User: The target is endoribonuclease YbeY from Gammaproteobacteria: MTMQLDLQVVVSDPELPAAKDIEQWTRAALSIAEHPGGELTLRVVSEEEMSSFNLRFCGHHGSTNVLSFPVDDPPGITTGILGDILVCPAVLRREVAGSETPLAAHWAHMVVHGVLHLCGYDHQSECDAGVMEGLESDVLQGFGFTNPYRVS

The starting nanobody, numbered sequentially along its chain, is: EVQLVESGGGVVQPGRSLRLSCAASGFEIFRYYMHWVRQAPGKGLEWIGNIDKFGDENYNPSLKSLVTISRDDSTNTLYLQMNSLRAEDTAIYYCARGLGQFARDGLGGLDYWGKGTLVTVSS

Predicted starting complex, target first:
Amino acid sequence: MTMQLDLQVVVSDPELPAAKDIEQWTRAALSIAEHPGGELTLRVVSEEEMSSFNLRFCGHHGSTNVLSFPVDDPPGITTGILGDILVCPAVLRREVAGSETPLAAHWAHMVVHGVLHLCGYDHQSECDAGVMEGLESDVLQGFGFTNPYRVS
Amino acid sequence: EVQLVESGGGVVQPGRSLRLSCAASGFEIFRYYMHWVRQAPGKGLEWIGNIDKFGDENYNPSLKSLVTISRDDSTNTLYLQMNSLRAEDTAIYYCARGLGQFARDGLGGLDYWGKGTLVTVSS
């Protein structure tokens, strides 16, 4: 498996994960999806930039935690390009405020989640959601994080 | 249908500046990675740079001080500003649409190309 990750950190945030951790989480997600790898961009953005992208590309107002923009290869052609992921650390921090979930675990989850979307998994049906959530949980447990979908 | 039409080429004297335009139709350029590539006589394709979907500019390090890429989303037009032109800048200049950031490694992620515009730097 080959990976070219273009990690673009364009905000100042005191609690960002190390680049090596983001790379490890990305690689593990590609591996469990059995994806051959390729080029992807992960951009760490402000709430303002995320809100702008959410509106311009998706037609939704406001910010969100992660956006994924997969690239579909033409039939019979492999470009080696997976697409782009945007992550907003301010939203991630707000989501874990007042919970017992460590911010690092939430970061790992969002990175894995975004990469699996680039690999073609989705949450639209209960069946597809179960497969994707199982893969996410397996990757996270391999890093010593708890299963984010378990209620206990 | 996707179309890319370059303009602004011609004969210019060494040391002068030139701005090339690429009018795009059939898609919104802000959604893609937009690139400039050139081919000098007798040479292969040379990636100049891009402006990505985030609005950031990336350049071939050997050309970084000589060129500026910009876009105007309201007119759906990509620009290449070239300064201090030299004879070795004589080339056909192409604009191209990209699917990802790393087109500079083999140009394989460029799915639509313009016909090019010739720039000749000559006294």

Reply: All structures and binding outcomes here are computed predictions, not measurements.

User: How does the variant with nanobody edits F54→L and L99→V bind compared with the start, our first reference?

Reply: It is predicted to bind more weakly. In the reference, F54 in CDR2 rests against the target's T41, R43, F53, D84 and L86, while L99 in CDR3 meets the target's V71. Both edits shrink a hydrophobic side chain, which may cost packing. The variant cannot be placed reliably on YbeY, and this pair alone doesn't show which edit is responsible.

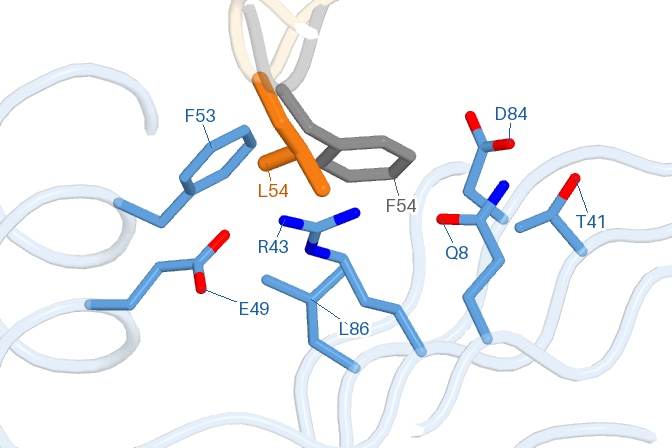
F54→L overlaid on the reference pose, with the old side chain gray, the new one orange and target residues including R43, F53 and L86 blue. Dashes in these pictures mark polar contacts in a single prediction; the text counts only contacts that most of the models share.

User: Consider F54→L alone. Does it raise, lower or preserve binding?

Reply: It lowers predicted binding, so this edit is harmful even with L99 intact. No dependable pose emerges, but leucine probably covers less of the target patch than the flat aromatic ring does.

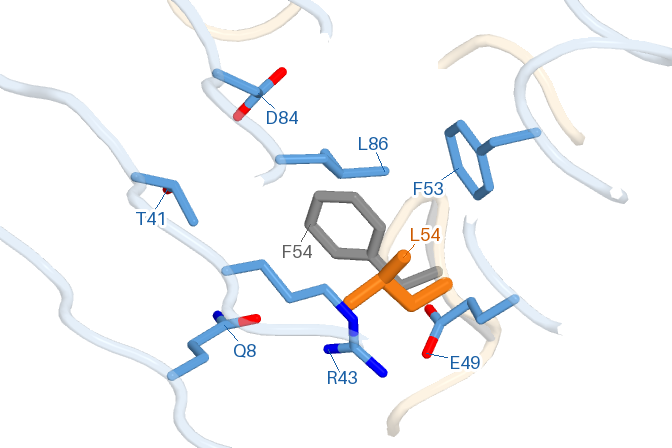
F54→L alone, overlaid on the reference pose beside target T41, R43, F53 and L86.

User: Would R31→S tighten or loosen the grip on the target?

Reply: Loosen it, according to the prediction. R31 in CDR1 lies against the target's F57. The new contacts are uncertain, but serine is likely too short to lean on that ring as arginine does.

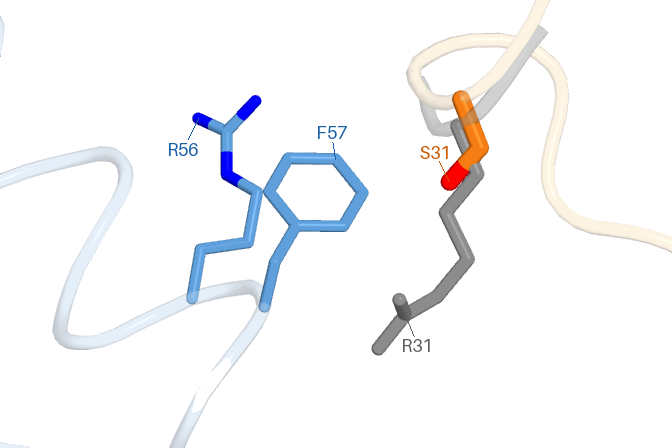
R31→S beside target R56 and F57.

User: Tell me if Q101→Y compromises binding.

Reply: Yes, predicted binding is compromised. Q101 in CDR3 makes a backbone hydrogen bond to the target's E39. Tyrosine could in principle keep that bond, so its bulky ring may be the difficulty, though the modelled complex is too uncertain to confirm it.

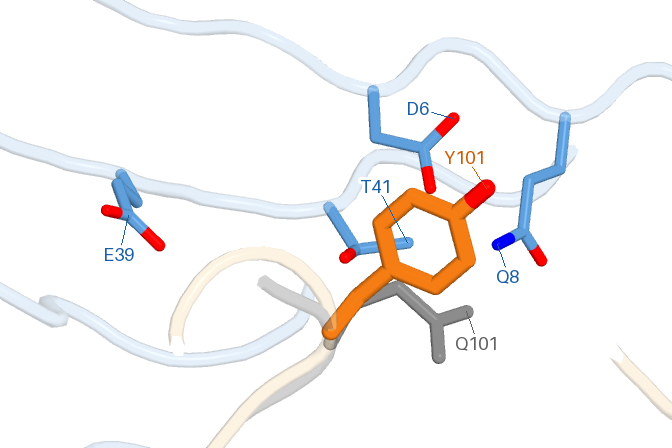
Q101→Y near target D6, Q8, E39 and T41.

User: Summarise the binding consequence of F54→Y.

Reply: Reduced binding is predicted. Tyrosine keeps the ring that meets the target's F53 and L86 but adds a hydroxyl. Burying that polar group may be costly, although the variant has no trustworthy pose in which to check.

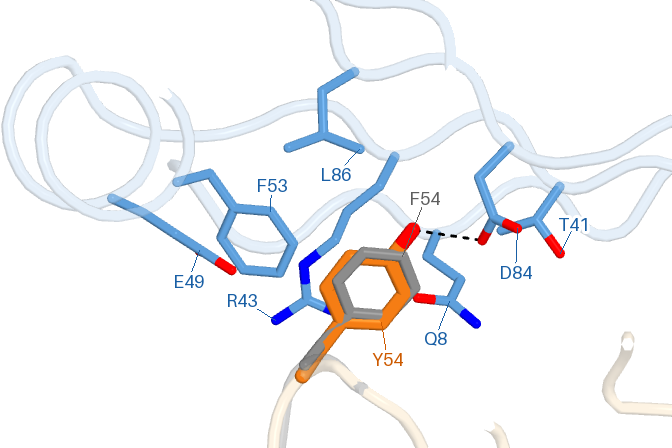
F54→Y among target R43, F53, D84 and L86.

User: Describe how the F54→Q variant binds compared with the reference.

Reply: It is expected to bind more weakly, so the start remains the reference. Glutamine's contacts are unresolved, but a flexible, polar amide seems a poor substitute for a ring on this partly hydrophobic patch.

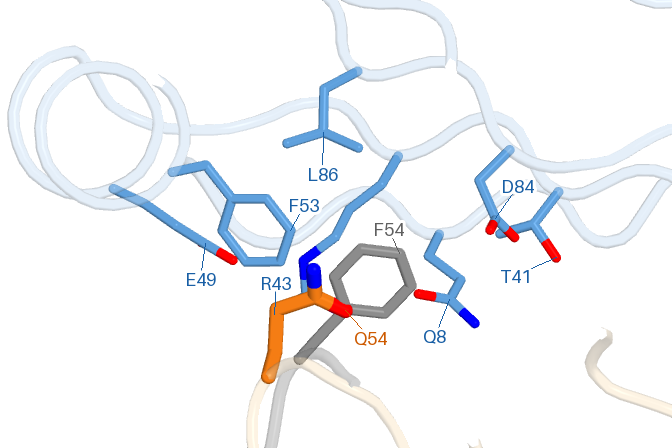
F54→Q overlaid on the reference pose near target R43, F53, D84 and L86.

User: Consider F54→W. Does binding rise, fall or hold?

Reply: It rises in the prediction. W54 keeps the contacts with the target's R43, F53, D84 and L86, gives up T41, and reaches F57 and F69. The larger indole appears to span a cluster of target aromatic rings that phenylalanine only partly covers. This variant becomes the reference.

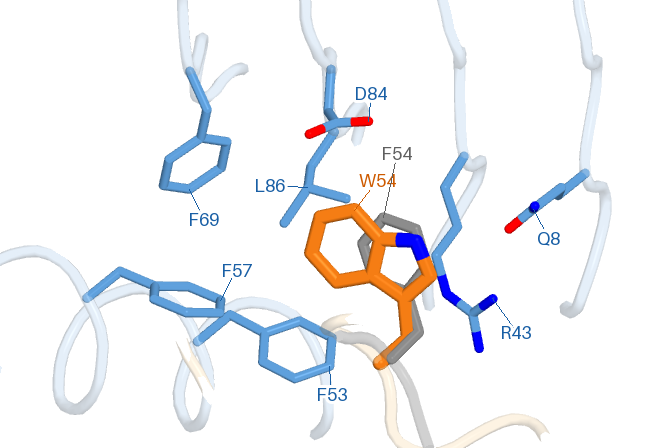
F54→W among target R43, F53, F57, F69, D84 and L86.

User: Would F30→E tighten or loosen the grip?

Reply: Loosen it greatly, as modelled. F30 in CDR1 sits against R56 and F57 on a target helix. Glutamate might seem a partner for that arginine, but no convincing complex results. The ring's broad nonpolar surface probably matters more than a complementary charge.

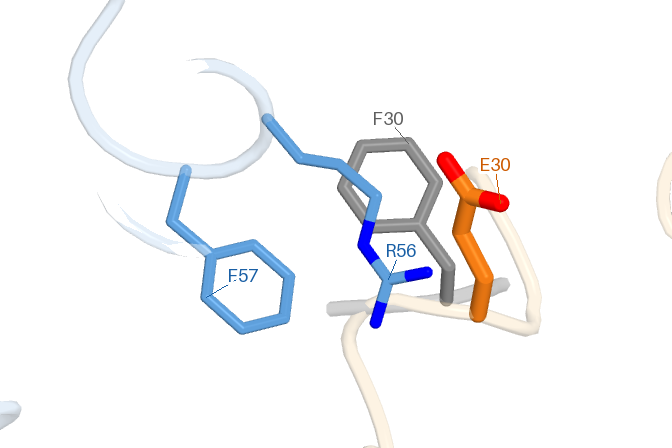
F30→E beside target R56 and F57.

User: Tell me if R31→Y compromises binding.

Reply: Yes, predicted binding suffers badly. In the current reference, R31 both lies against the target's F57 and hydrogen-bonds to its backbone. Where tyrosine would sit is unclear. Since serine also loses, the position seems to favor arginine's combination of reach, flexibility and hydrogen-bond donors.

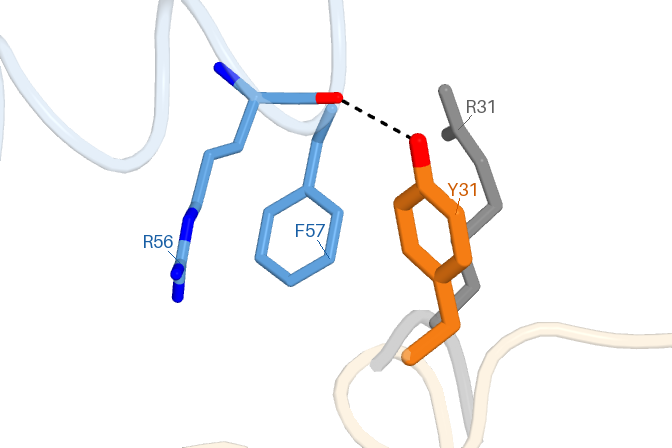
R31→Y beside target R56 and F57.

User: Summarise what L99→D means for binding.

Reply: Sharply reduced binding is expected. L99 makes a hydrophobic contact with the target's V71, and the variant has no well-defined placement. Aspartate likely forfeits that contact while bringing a charge up to a nonpolar side chain.

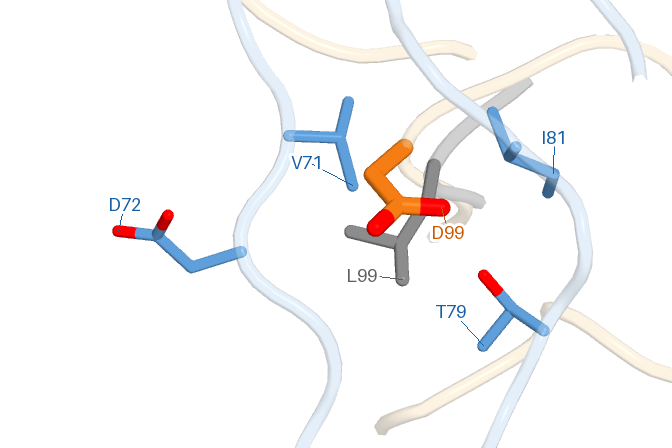
L99→D overlaid on the reference pose near target V71, D72, T79 and I81.

User: How does the G108→K variant bind compared with the reference?

Reply: It is predicted to bind more tightly. Neither glycine nor lysine at this CDR3 position touches the target consistently, so contacts don't explain the gain. Lysine might restrict the loop or offer long-range attraction to an acidic target, but both ideas are conjecture. K108 joins W54 in the reference.

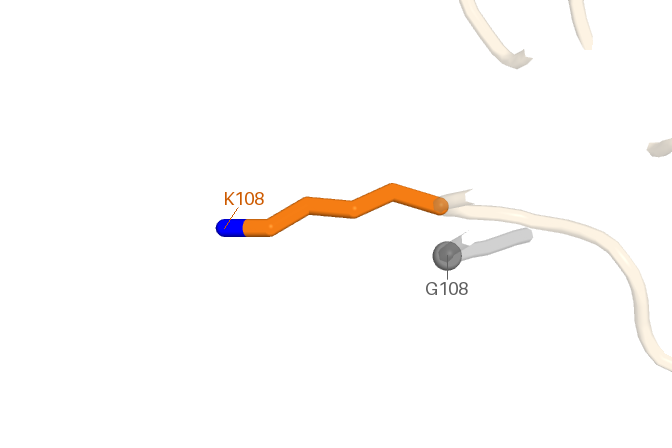
G108→K, with no target residue close enough to draw.

User: Consider Y33→M. Does it raise, lower or preserve binding?

Reply: It lowers computed binding substantially. Y33 in CDR1 presses against the target's D84 and hydrogen-bonds to it. Methionine has no hydroxyl to offer that carboxylate, which plausibly explains the loss, though its own contacts can't be assigned.

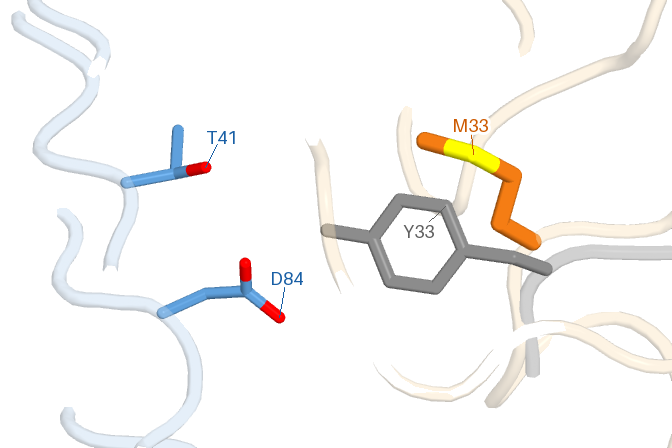
Y33→M near target T41 and D84.

User: Would W54→N tighten or loosen the grip?

Reply: The modelled grip is far looser. Asparagine yields no reliable pose, and is presumably too small and polar to replace the indole against the target's F53, F57, F69 and L86. That echoes the result for glutamine here.

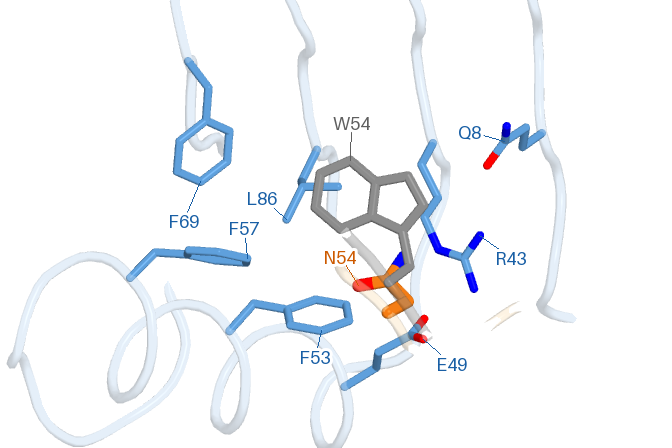
W54→N overlaid on the reference pose near target F53, F57, F69 and L86.

User: Tell me if Q101→S compromises binding.

Reply: It doesn't; it is predicted to strengthen it. In place of Q101's backbone hydrogen bond to the target's E39, S101 hydrogen-bonds to the target's D6 and T41 and nestles against D6. A small polar side chain may fit closer to these strands, consistent with the loss for bulky tyrosine. The reference now carries W54, S101 and K108.

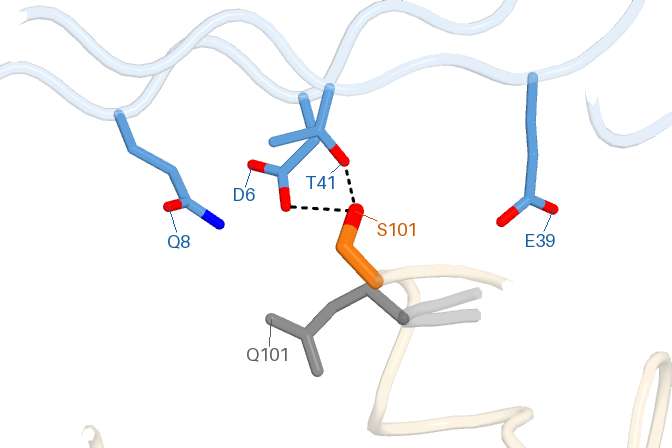
Q101→S near target D6, Q8, E39 and T41.

User: Summarise the binding consequence of F102→N together with G106→N.

Reply: Enhanced binding is predicted, and both CDR3 edits are kept. F102 lies across the target's Q4, L5, D6 and E39, whereas N102 makes a backbone hydrogen bond to E39. G106 has no lasting contact, whereas N106 hydrogen-bonds to the backbone of the target's T79. Polar bonds may suit this largely polar region, but neither edit appears alone, so neither can take the credit.

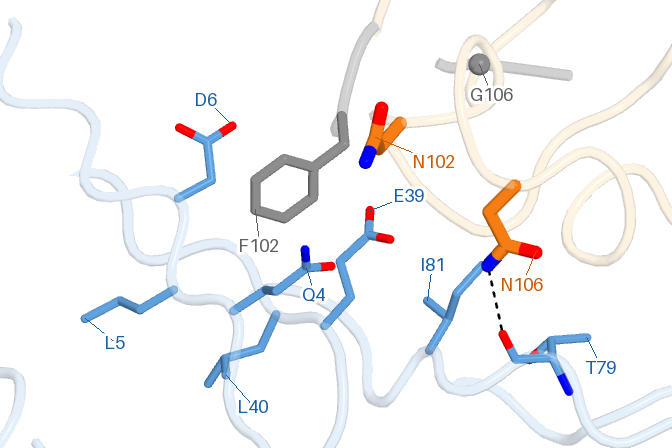
F102→N and G106→N near target Q4, D6, E39, T79 and I81.

User: Which design comes out best overall?

Reply: The one combining F54→W, Q101→S, F102→N, G106→N and G108→K. It is predicted to bind far better than the start, with a confidently modelled interface. Its sequence is: EVQLVESGGGVVQPGRSLRLSCAASGFEIFRYYMHWVRQAPGKGLEWIGNIDKWGDENYNPSLKSLVTISRDDSTNTLYLQMNSLRAEDTAIYYCARGLGSNARDNLKGLDYWGKGTLVTVSS

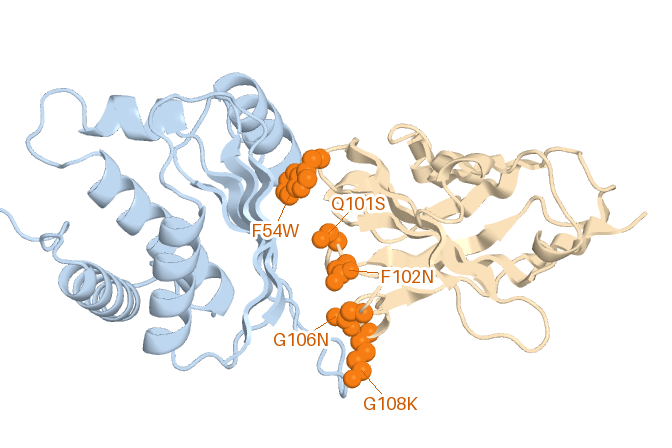
The whole final complex, with the target pale blue, the nanobody pale orange and side chains that differ from the start as orange spheres.

User: What does this target want from a binder?

Reply: The predictions favor a large aromatic side chain at nanobody position 54, where tryptophan reaches the target's F53, F57 and F69. They also favor keeping the nanobody's aromatic F30 and long, hydrogen-bonding R31 against target F57, its hydroxyl-bearing Y33 against target D84, and its hydrophobic L99 against target V71. The nanobody's K53, D56 and D73 form modelled salt bridges with the target's D84, R43 and R56 respectively, though no variant tests them.

Further along CDR3, the predictions favor polar residues: serine at 101, asparagines at 102 and 106 as a pair, and lysine at 108. The reasons are less secure here, since K108 has no steady partner and S101's contacts are no longer evident in the final complex.

They argue against smaller side chains or tyrosine at 54, acidic replacements at 30 and 99, serine or tyrosine at 31, methionine at 33, and a bulky ring at 101.